Reading a nanobody interface with an archaeal HNH endonuclease

The target is an HNH endonuclease from Archaea, possibly just one domain of it: MSISLKQLEKAIKKSYCRESCHYKFLWDDKSLPDSAGHCRVVSLIVNDYFGGDILYSNVKGNPKWDHYWNRLDNGKEVDFTMDQFPKNVKFVKFKIISRKDVLSSKRTQKGYRILKKRLFKIL

The starting binder is a 116-residue nanobody (VHH): QVQLQESGGGLVQPGGSLRLSCAASGDISDILGLGWYRQSPGKQRELVATILDLAGTDHVYSVKGRFTISRENAKNAWYLQMNSLKPEDTGVYYCHAFFKGRGESWGQGTQVTVSS

In silico complex, binder last:
């Protein structure tokens, strides 16, 4: 029952695959980290283990790039997929978003199912 | 619906160069990434080069240093410059674009043949 955030992050990093990536062309680009295209799925998984809020924003000046991360009940923000962005990235003011809304697309549902299955084999 | 049309393929000798062009028709304002894939006989389609509009900054990637991707926003076009071509580069080259909410578009492909 008790897994640490650090343990979860390590397990997630071992679980990434092309089929769990939201945008397959991000996975195909080997100059990007494996986390690219996984922020939706990772936010759901962090929420599974630690509860709290799922936060949503988009890149300031480029609203077509969405970002999802977490805020735990103690107020700590958790973002295991931030390394997909340039160091200078800025986001607009975040909103709290429901699991239902994050899971509204079939692409997210598929990636979530796949990453969870792979994660379970590691944990 | 965005239509993609490749041009510039053909037969070239080893060591030669080709410049492939992709013209997009329709609205590409929501494009997330664009690029080129290729498929050699008996192999899976593979990424060759891409430009991503990542966080307001273009992220440019090419699998081979001999291949360079560029874009010309005024013409809704992007290009693949292929230098020092080798027989292993023979295949069908596809331009590719990916859009927020609309999925991806592929051209019909252009044949590149590198042969003596």
């Amino acid at each position: 029952m008790s897994i640490s955030l650090k343990q979860l992050e390590k397990a997630i990093k071992k679980s990434y695959c092309r089929e769990s990536c939201h945008y397959k062309f991000l996975w195909d680009d080997k100059s990007l980290p494996d986390s690219a295209g996984h922020c939706r799925v990772v936010s759901l998984i962090v929420n599974d283990y630690f509860g709290g809020d799922i936060l949503y924003s988009n890149v300031k000046g480029n609203p077509k790039w969405d970002h999802y991360w977490n805020r735990l009940d103690n107020g700590k923000e958790v973002d295991f997929t931030m390394d997909q962005f340039p160091k200078n990235v800025k986001f607009v003011k975040f909103k709290i978003i429901s699991r239902k809304d994050v899971l509204s697309s079939k692409r997210t549902q598929k990636g979530y199912r796949i990453l969870k299955k792979r994660l379970f084999k590691i944990l | 619906q965005v239509q993609l049309q490749e041009s510039g393929g053909g037969l070239v000798q080893p060591g030669g160069s080709l410049r492939l062009s992709c013209a997009a028709s329709g609205d590409i304002s929501d494009i997330l990434g664009l690029g080129w894939y290729r498929q050699s006989p008996g192999k899976q389609r593979e990424l060759v080069a891409t430009i991503l509009d990542l966080a307001g900054t273009d992220h440019v990637y090419s699998v081979k240093g001999r291949f360079t991707i560029s874009r010309e926003n005024a013409k809704n076009a992007w290009y693949l410059q292929m230098n020092s071509l080798k027989p292993e580069d023979t295949g069908v080259y596809y331009c590719h674009a990916f859009f927020k909410g609309r999925g991806e578009s592929w051209g019909q492909g252009t044949q590149v043949t590198v042969s003596s």

The site combines a stretch of the target from Y23 to L32, rich in aromatic and acidic residues, with a segment from V59 to D66 and a patch around P86. The nanobody meets it with all three CDR loops and some framework. Positions are counted sequentially along each chain, with no antibody numbering scheme. All structures and binding effects here are computed, and none has been measured. Each candidate is built on and compared with the working design, meaning the best one so far.

The first candidate carries two CDR2 replacements, L to Y at position 54 and H to N at position 59. Its predicted affinity is lower. The tyrosine extends leucine's contact with target P86 to W65, Q84 and F85, and hydrogen bonds to the Q84 backbone. However, the histidine had hydrogen bonded to target D29 and S31 and leaned on target L32, whereas the shorter asparagine only grazes S31 and L32. Binder K100 also loses its hydrogen bond to the target P63 backbone. The lost polar contacts may outweigh the added surface.

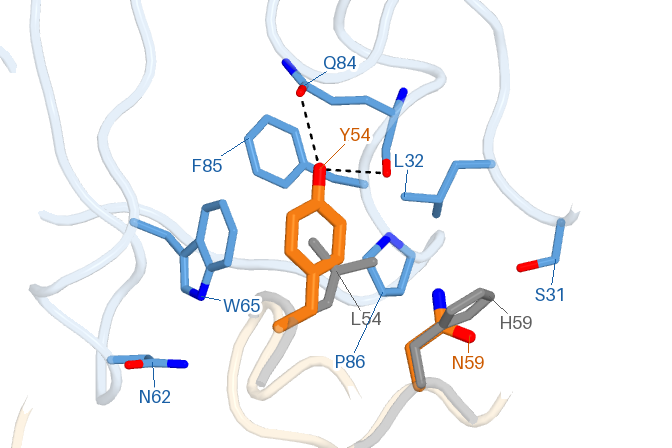
L to Y at 54 and H to N at 59 near target S31, L32, W65 and P86, with old side chains gray, new ones orange and target residues blue. In every panel, a dashed line is a polar contact in that particular model; the text follows the consensus of the predictions, so the two can differ.

Next come D to T at position 53 and L to I at position 54, which are predicted to weaken binding greatly. The candidate cannot be placed reliably, so only the old contacts offer clues. Binder D53 hydrogen bonds to target N62 and forms a salt bridge with K64. Threonine has no charge to pair with that lysine, a plausible cause of the loss.

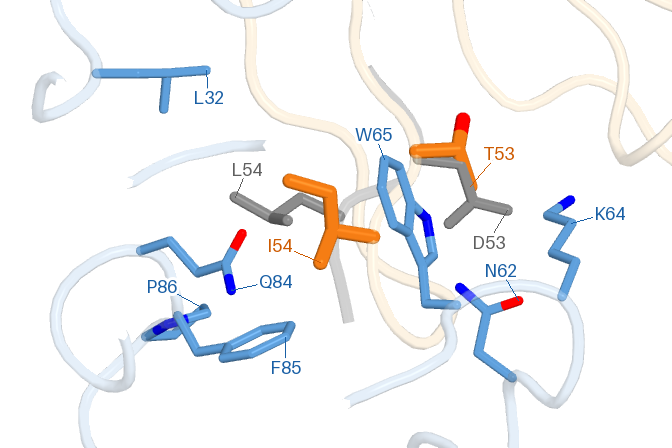
D to T at 53 and L to I at 54, overlaid on the earlier pose beside target N62, K64 and P86.

With G to S at position 33 in CDR1, L to I at position 54 and H to V at position 59, predicted affinity is much lower, and the binding mode is uncertain. The glycine had only brushed target F25. Valine cannot make histidine's hydrogen bonds to target D29 and S31, though any of the three replacements could contribute.

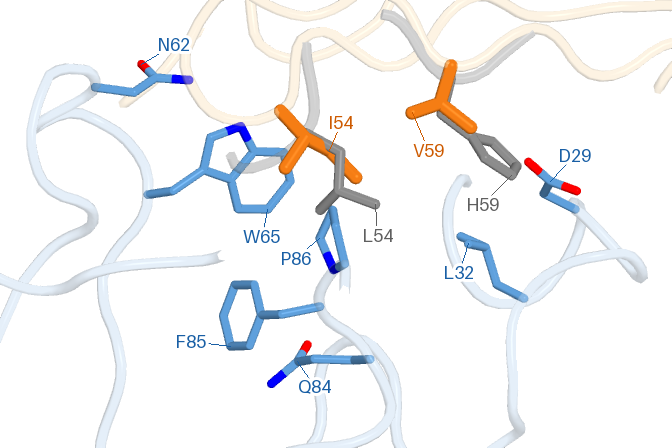
L to I at 54 and H to V at 59, overlaid on the earlier pose near target D29, L32 and P86.

Another candidate combines D to M at position 53 with H to L at position 59. Predicted affinity is far lower. Methionine keeps the backbone hydrogen bond to target N62 but gives up aspartate's side-chain hydrogen bond and the salt bridge to K64. Leucine finds no lasting contact where histidine engaged target D29, S31 and L32, and binder A55 loses touch with target P86. Hydrophobic side chains seem poor substitutes where the target offers polar partners.

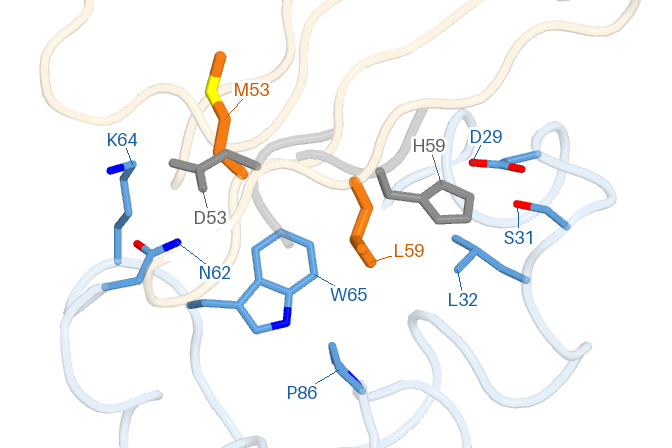
D to M at 53 and H to L at 59, with target D29, S31, N62 and K64.

Replacing I with F at position 31 in CDR1 and K with R at position 100 in CDR3 is predicted to weaken binding sharply, leaving no dependable model of the complex. Binder I31 had used its backbone to hydrogen bond to target K64. Binder K100 lay along that same lysine, bonded to the backbone of target P63 and K64, and paired with D66. Arginine keeps the charge, so the added bulk at either position is a possible cause.

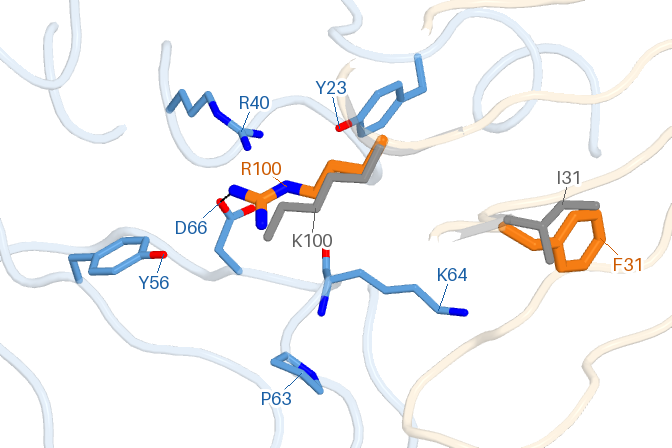
I to F at 31 and K to R at 100, near target Y23, P63, K64 and D66.

For T to V at position 50 together with L to D at position 54, both in CDR2, predicted affinity is much lower and the placement is unresolved. The threonine rested against target D29 and the leucine against P86. Valine removes a hydroxyl near an acidic residue, while aspartate brings charge to a nonpolar contact. Either could be costly.

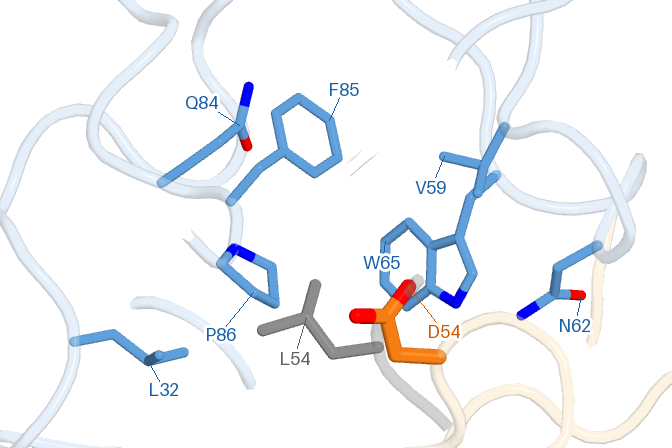
L to D at 54, overlaid on the earlier pose near target W65, F85 and P86.

The following candidate has L to M at position 32 in CDR1 and L to I at position 52 in CDR2. Its predicted affinity is higher, and it becomes the working design. Methionine keeps leucine's contacts with target Y23, K64 and W65. Isoleucine retains target F25 and L26 and also reaches W65. Reshaping these side chains while keeping them hydrophobic probably improves the fit against the aromatic rings, although their separate effects are unknown.

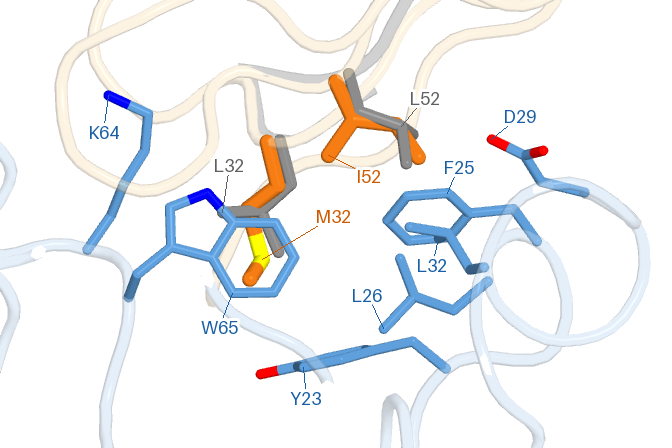
L to M at 32 and L to I at 52, among target Y23, F25, L26, K64 and W65.

On this background, D to T at position 53 and L to I at position 54 are tried again. The pair is predicted to weaken binding severely, with no trustworthy pose. In the working design, D53 bonds to target N62, pairs with K64 and makes a backbone hydrogen bond to W65, while L54 touches target F85 and P86. The lost charge is again a suspect, as is isoleucine's branching close to the backbone.

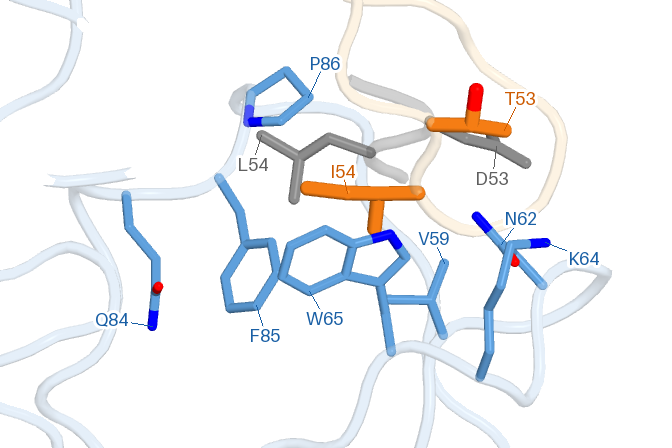
D to T at 53 and L to I at 54, overlaid on the earlier pose with target N62, K64, W65 and F85.

A single replacement, I to A at position 31, is predicted to strengthen binding and is carried forward. By now the isoleucine only skims target K64, and alanine does the same. Elsewhere, binder H96 regains contact with target F25, and binder L54 loses target F85. The gain belongs to this replacement, but the contacts do not clearly explain it. A smaller side chain may let CDR1 settle more comfortably.

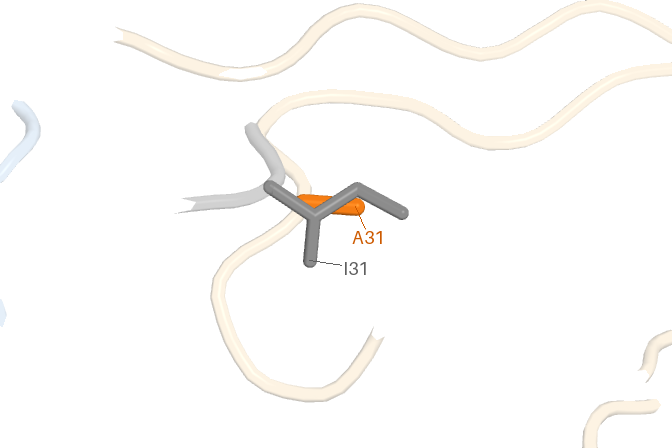
I to A at 31, with no target residue near enough to be drawn.

With I to P at position 52 and G to A at position 56, both in CDR2, predicted affinity is far lower and the pose is unreliable. The isoleucine had nestled against target F25, L26 and D29, while the glycine was at the fringe of N62. Proline restricts the backbone and alanine removes glycine's freedom, so the loop may no longer adopt its fitted shape.

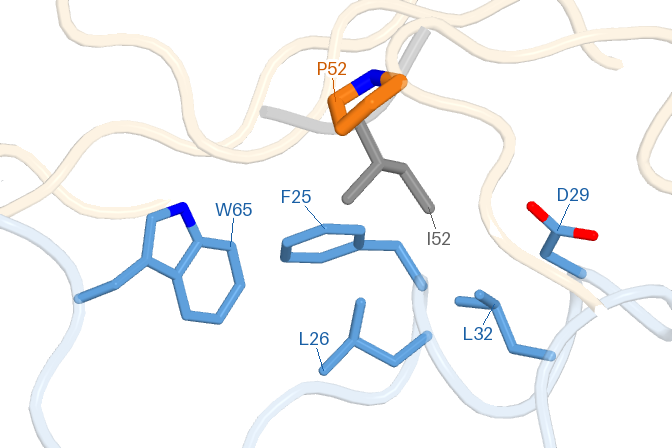
I to P at 52, overlaid on the earlier pose beside target F25, L26 and D29.

The next set is D to N at position 30 in CDR1, D to L at position 53 and L to F at position 54. It is predicted to weaken binding greatly, and no clear arrangement emerges. Binder D30 was only marginally in touch with target K64, and L54 rested on target W65. The most evident chemical loss is at 53, where leucine can neither pair with target K64 nor offer N62 a side-chain hydrogen bond.

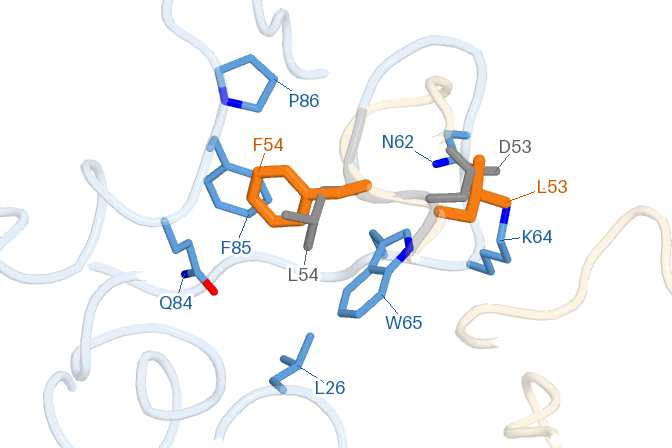
D to L at 53 and L to F at 54, overlaid on the earlier pose near target N62, K64 and W65.

Taking D to R at position 30, I to V at position 52 and D to N at position 53 also leaves predicted affinity much lower, with the pose in doubt. Valine offers less surface to target F25 and L26. Asparagine resembles aspartate but cannot form the salt bridge to target K64, and arginine puts a like charge near that lysine. Together they probably spoil the electrostatic match.

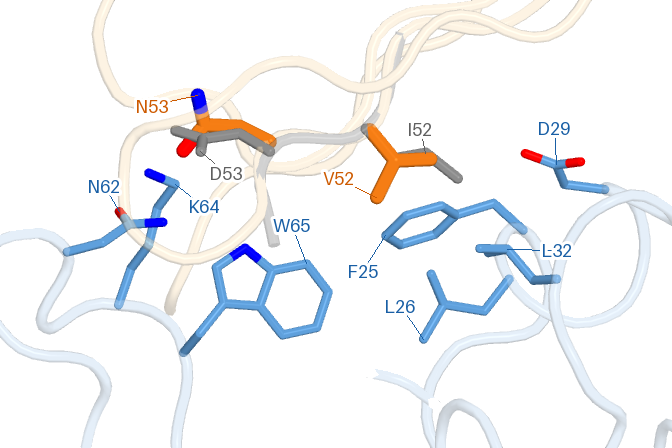
I to V at 52 and D to N at 53, overlaid on the earlier pose with target F25, L26, N62 and K64.

In CDR1, D to V at position 30 and G to F at position 33 are predicted to weaken binding substantially. The original residues lightly touched target K64 and F25, respectively. Now the nanobody binds in a different modelled pose, with phenylalanine against target Y112 and R113 and valine lacking a stable partner. The ring may be too large for the space beside F25.

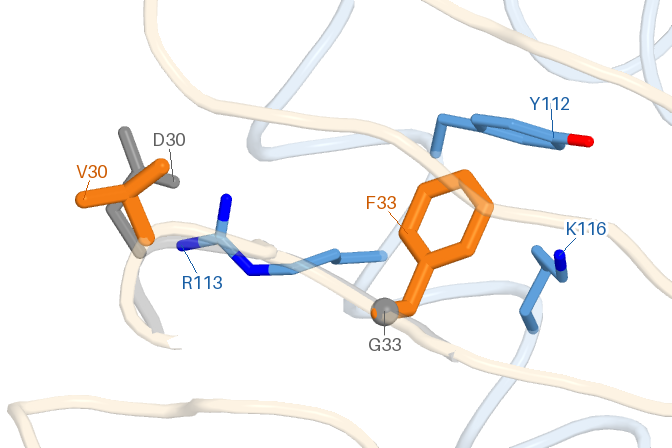
D to V at 30 and G to F at 33, with the earlier binder overlaid on the candidate's pose near target Y112, R113 and K116.

After L to N at position 54 and K to W at position 100, predicted affinity is lower. Asparagine touches target P86 where leucine touched W65. Tryptophan lies against target K64 and W65 and removes a positive charge near target R40, but sacrifices the salt bridge to D66 and the hydrogen bond to the K64 backbone. Binder D30 gains a salt bridge to target K64, while M32 and D53 lose packing against it. The new contacts apparently fail to repay those lost.

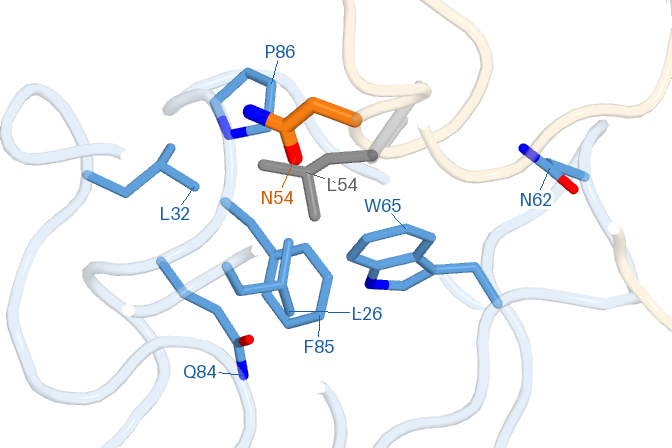
L to N at 54, near target W65, F85 and P86.

A further candidate has D to S at position 30, T to A at position 50 and A to E at position 55. Predicted affinity is far lower, and the complex cannot be modelled with confidence. Serine removes a charge near target K64, and alanine shortens the side chain meeting target D29. Binder A55 had fitted against target P86 and V89, a nonpolar spot that may not suit a long, charged glutamate.

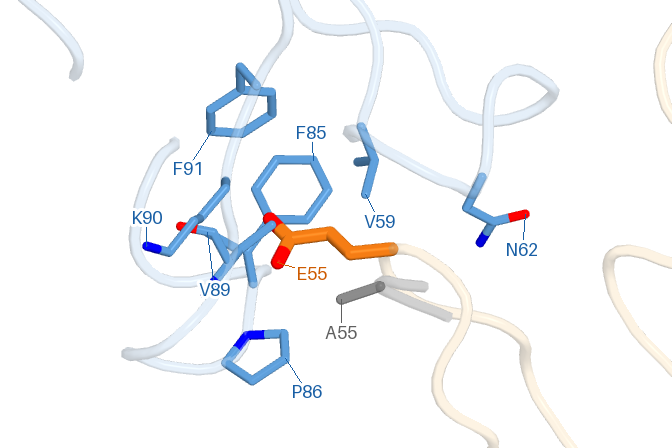
A to E at 55, overlaid on the earlier pose near target V59, P86 and V89.

Combining D to E at position 30, G to A at position 33 and G to D at position 101 in CDR3 is predicted to strengthen binding, and all three are kept. Glutamate stays at the edge of target K64, and position 101 makes no persistent contact before or after. Alanine presses against target F25, which glycine only grazed, while binder H96 loses its contact with that ring. The methyl group may fill a small gap, but its contribution is not isolated.

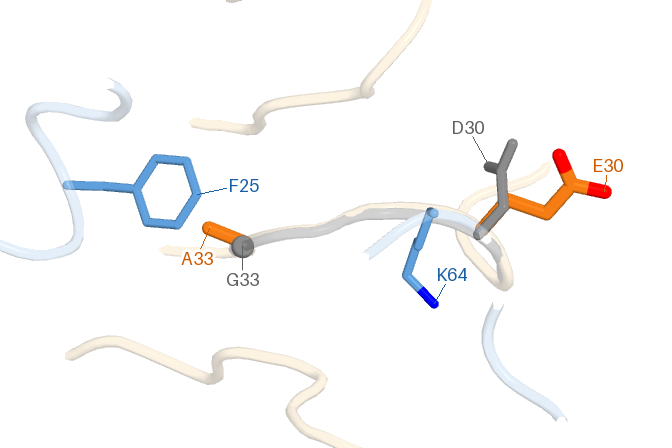
D to E at 30 and G to A at 33, with target F25 and K64.

That candidate is the best overall, with a confidently modelled interface and much higher predicted affinity than the start. It carries E30, A31, M32, A33, I52 and D101: QVQLQESGGGLVQPGGSLRLSCAASGDISEAMALGWYRQSPGKQRELVATIIDLAGTDHVYSVKGRFTISRENAKNAWYLQMNSLKPEDTGVYYCHAFFKDRGESWGQGTQVTVSS

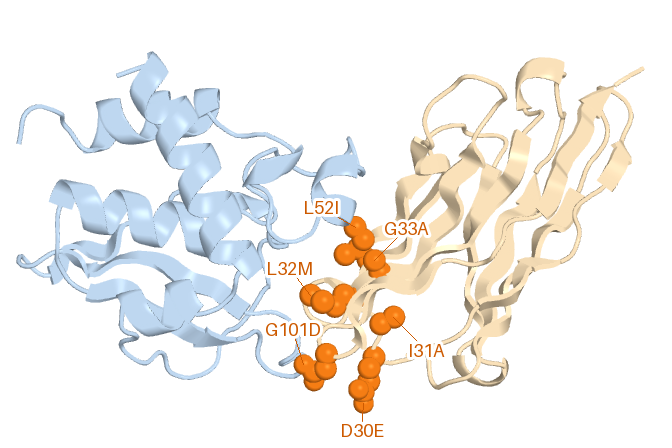
The whole final complex, with the target pale blue, the binder pale orange and side chains that differ from the start as orange spheres.

For this target, the predictions favor a close hydrophobic fit surrounded by specific polar contacts. Binder M32, A33, I52, L54 and F98 cover target Y23, F25, L26 and W65, and the small A55 meets target P86 and V89. Position 31 does better with alanine than isoleucine. The polar contacts call for aspartate at 53 facing target N62 and K64, histidine at 59 facing target D29 and S31, and lysine at 100 facing the target K64 backbone and D66. Binder Y37, L47, T50 and Y61 complete the contact with target D28, D29 and S31, though of these only T50 was varied.

The predictions argue against removing the charge at 53, losing the hydrogen bonds at 59 or replacing K100. They also discourage a bulky residue at 33, proline at 52, an acid at 54 or 55, and a nonacidic residue at 30. Every candidate that replaces L54 has lower predicted affinity too. All these cautions come from combined replacements, so they are firmer for the combinations than for any single position.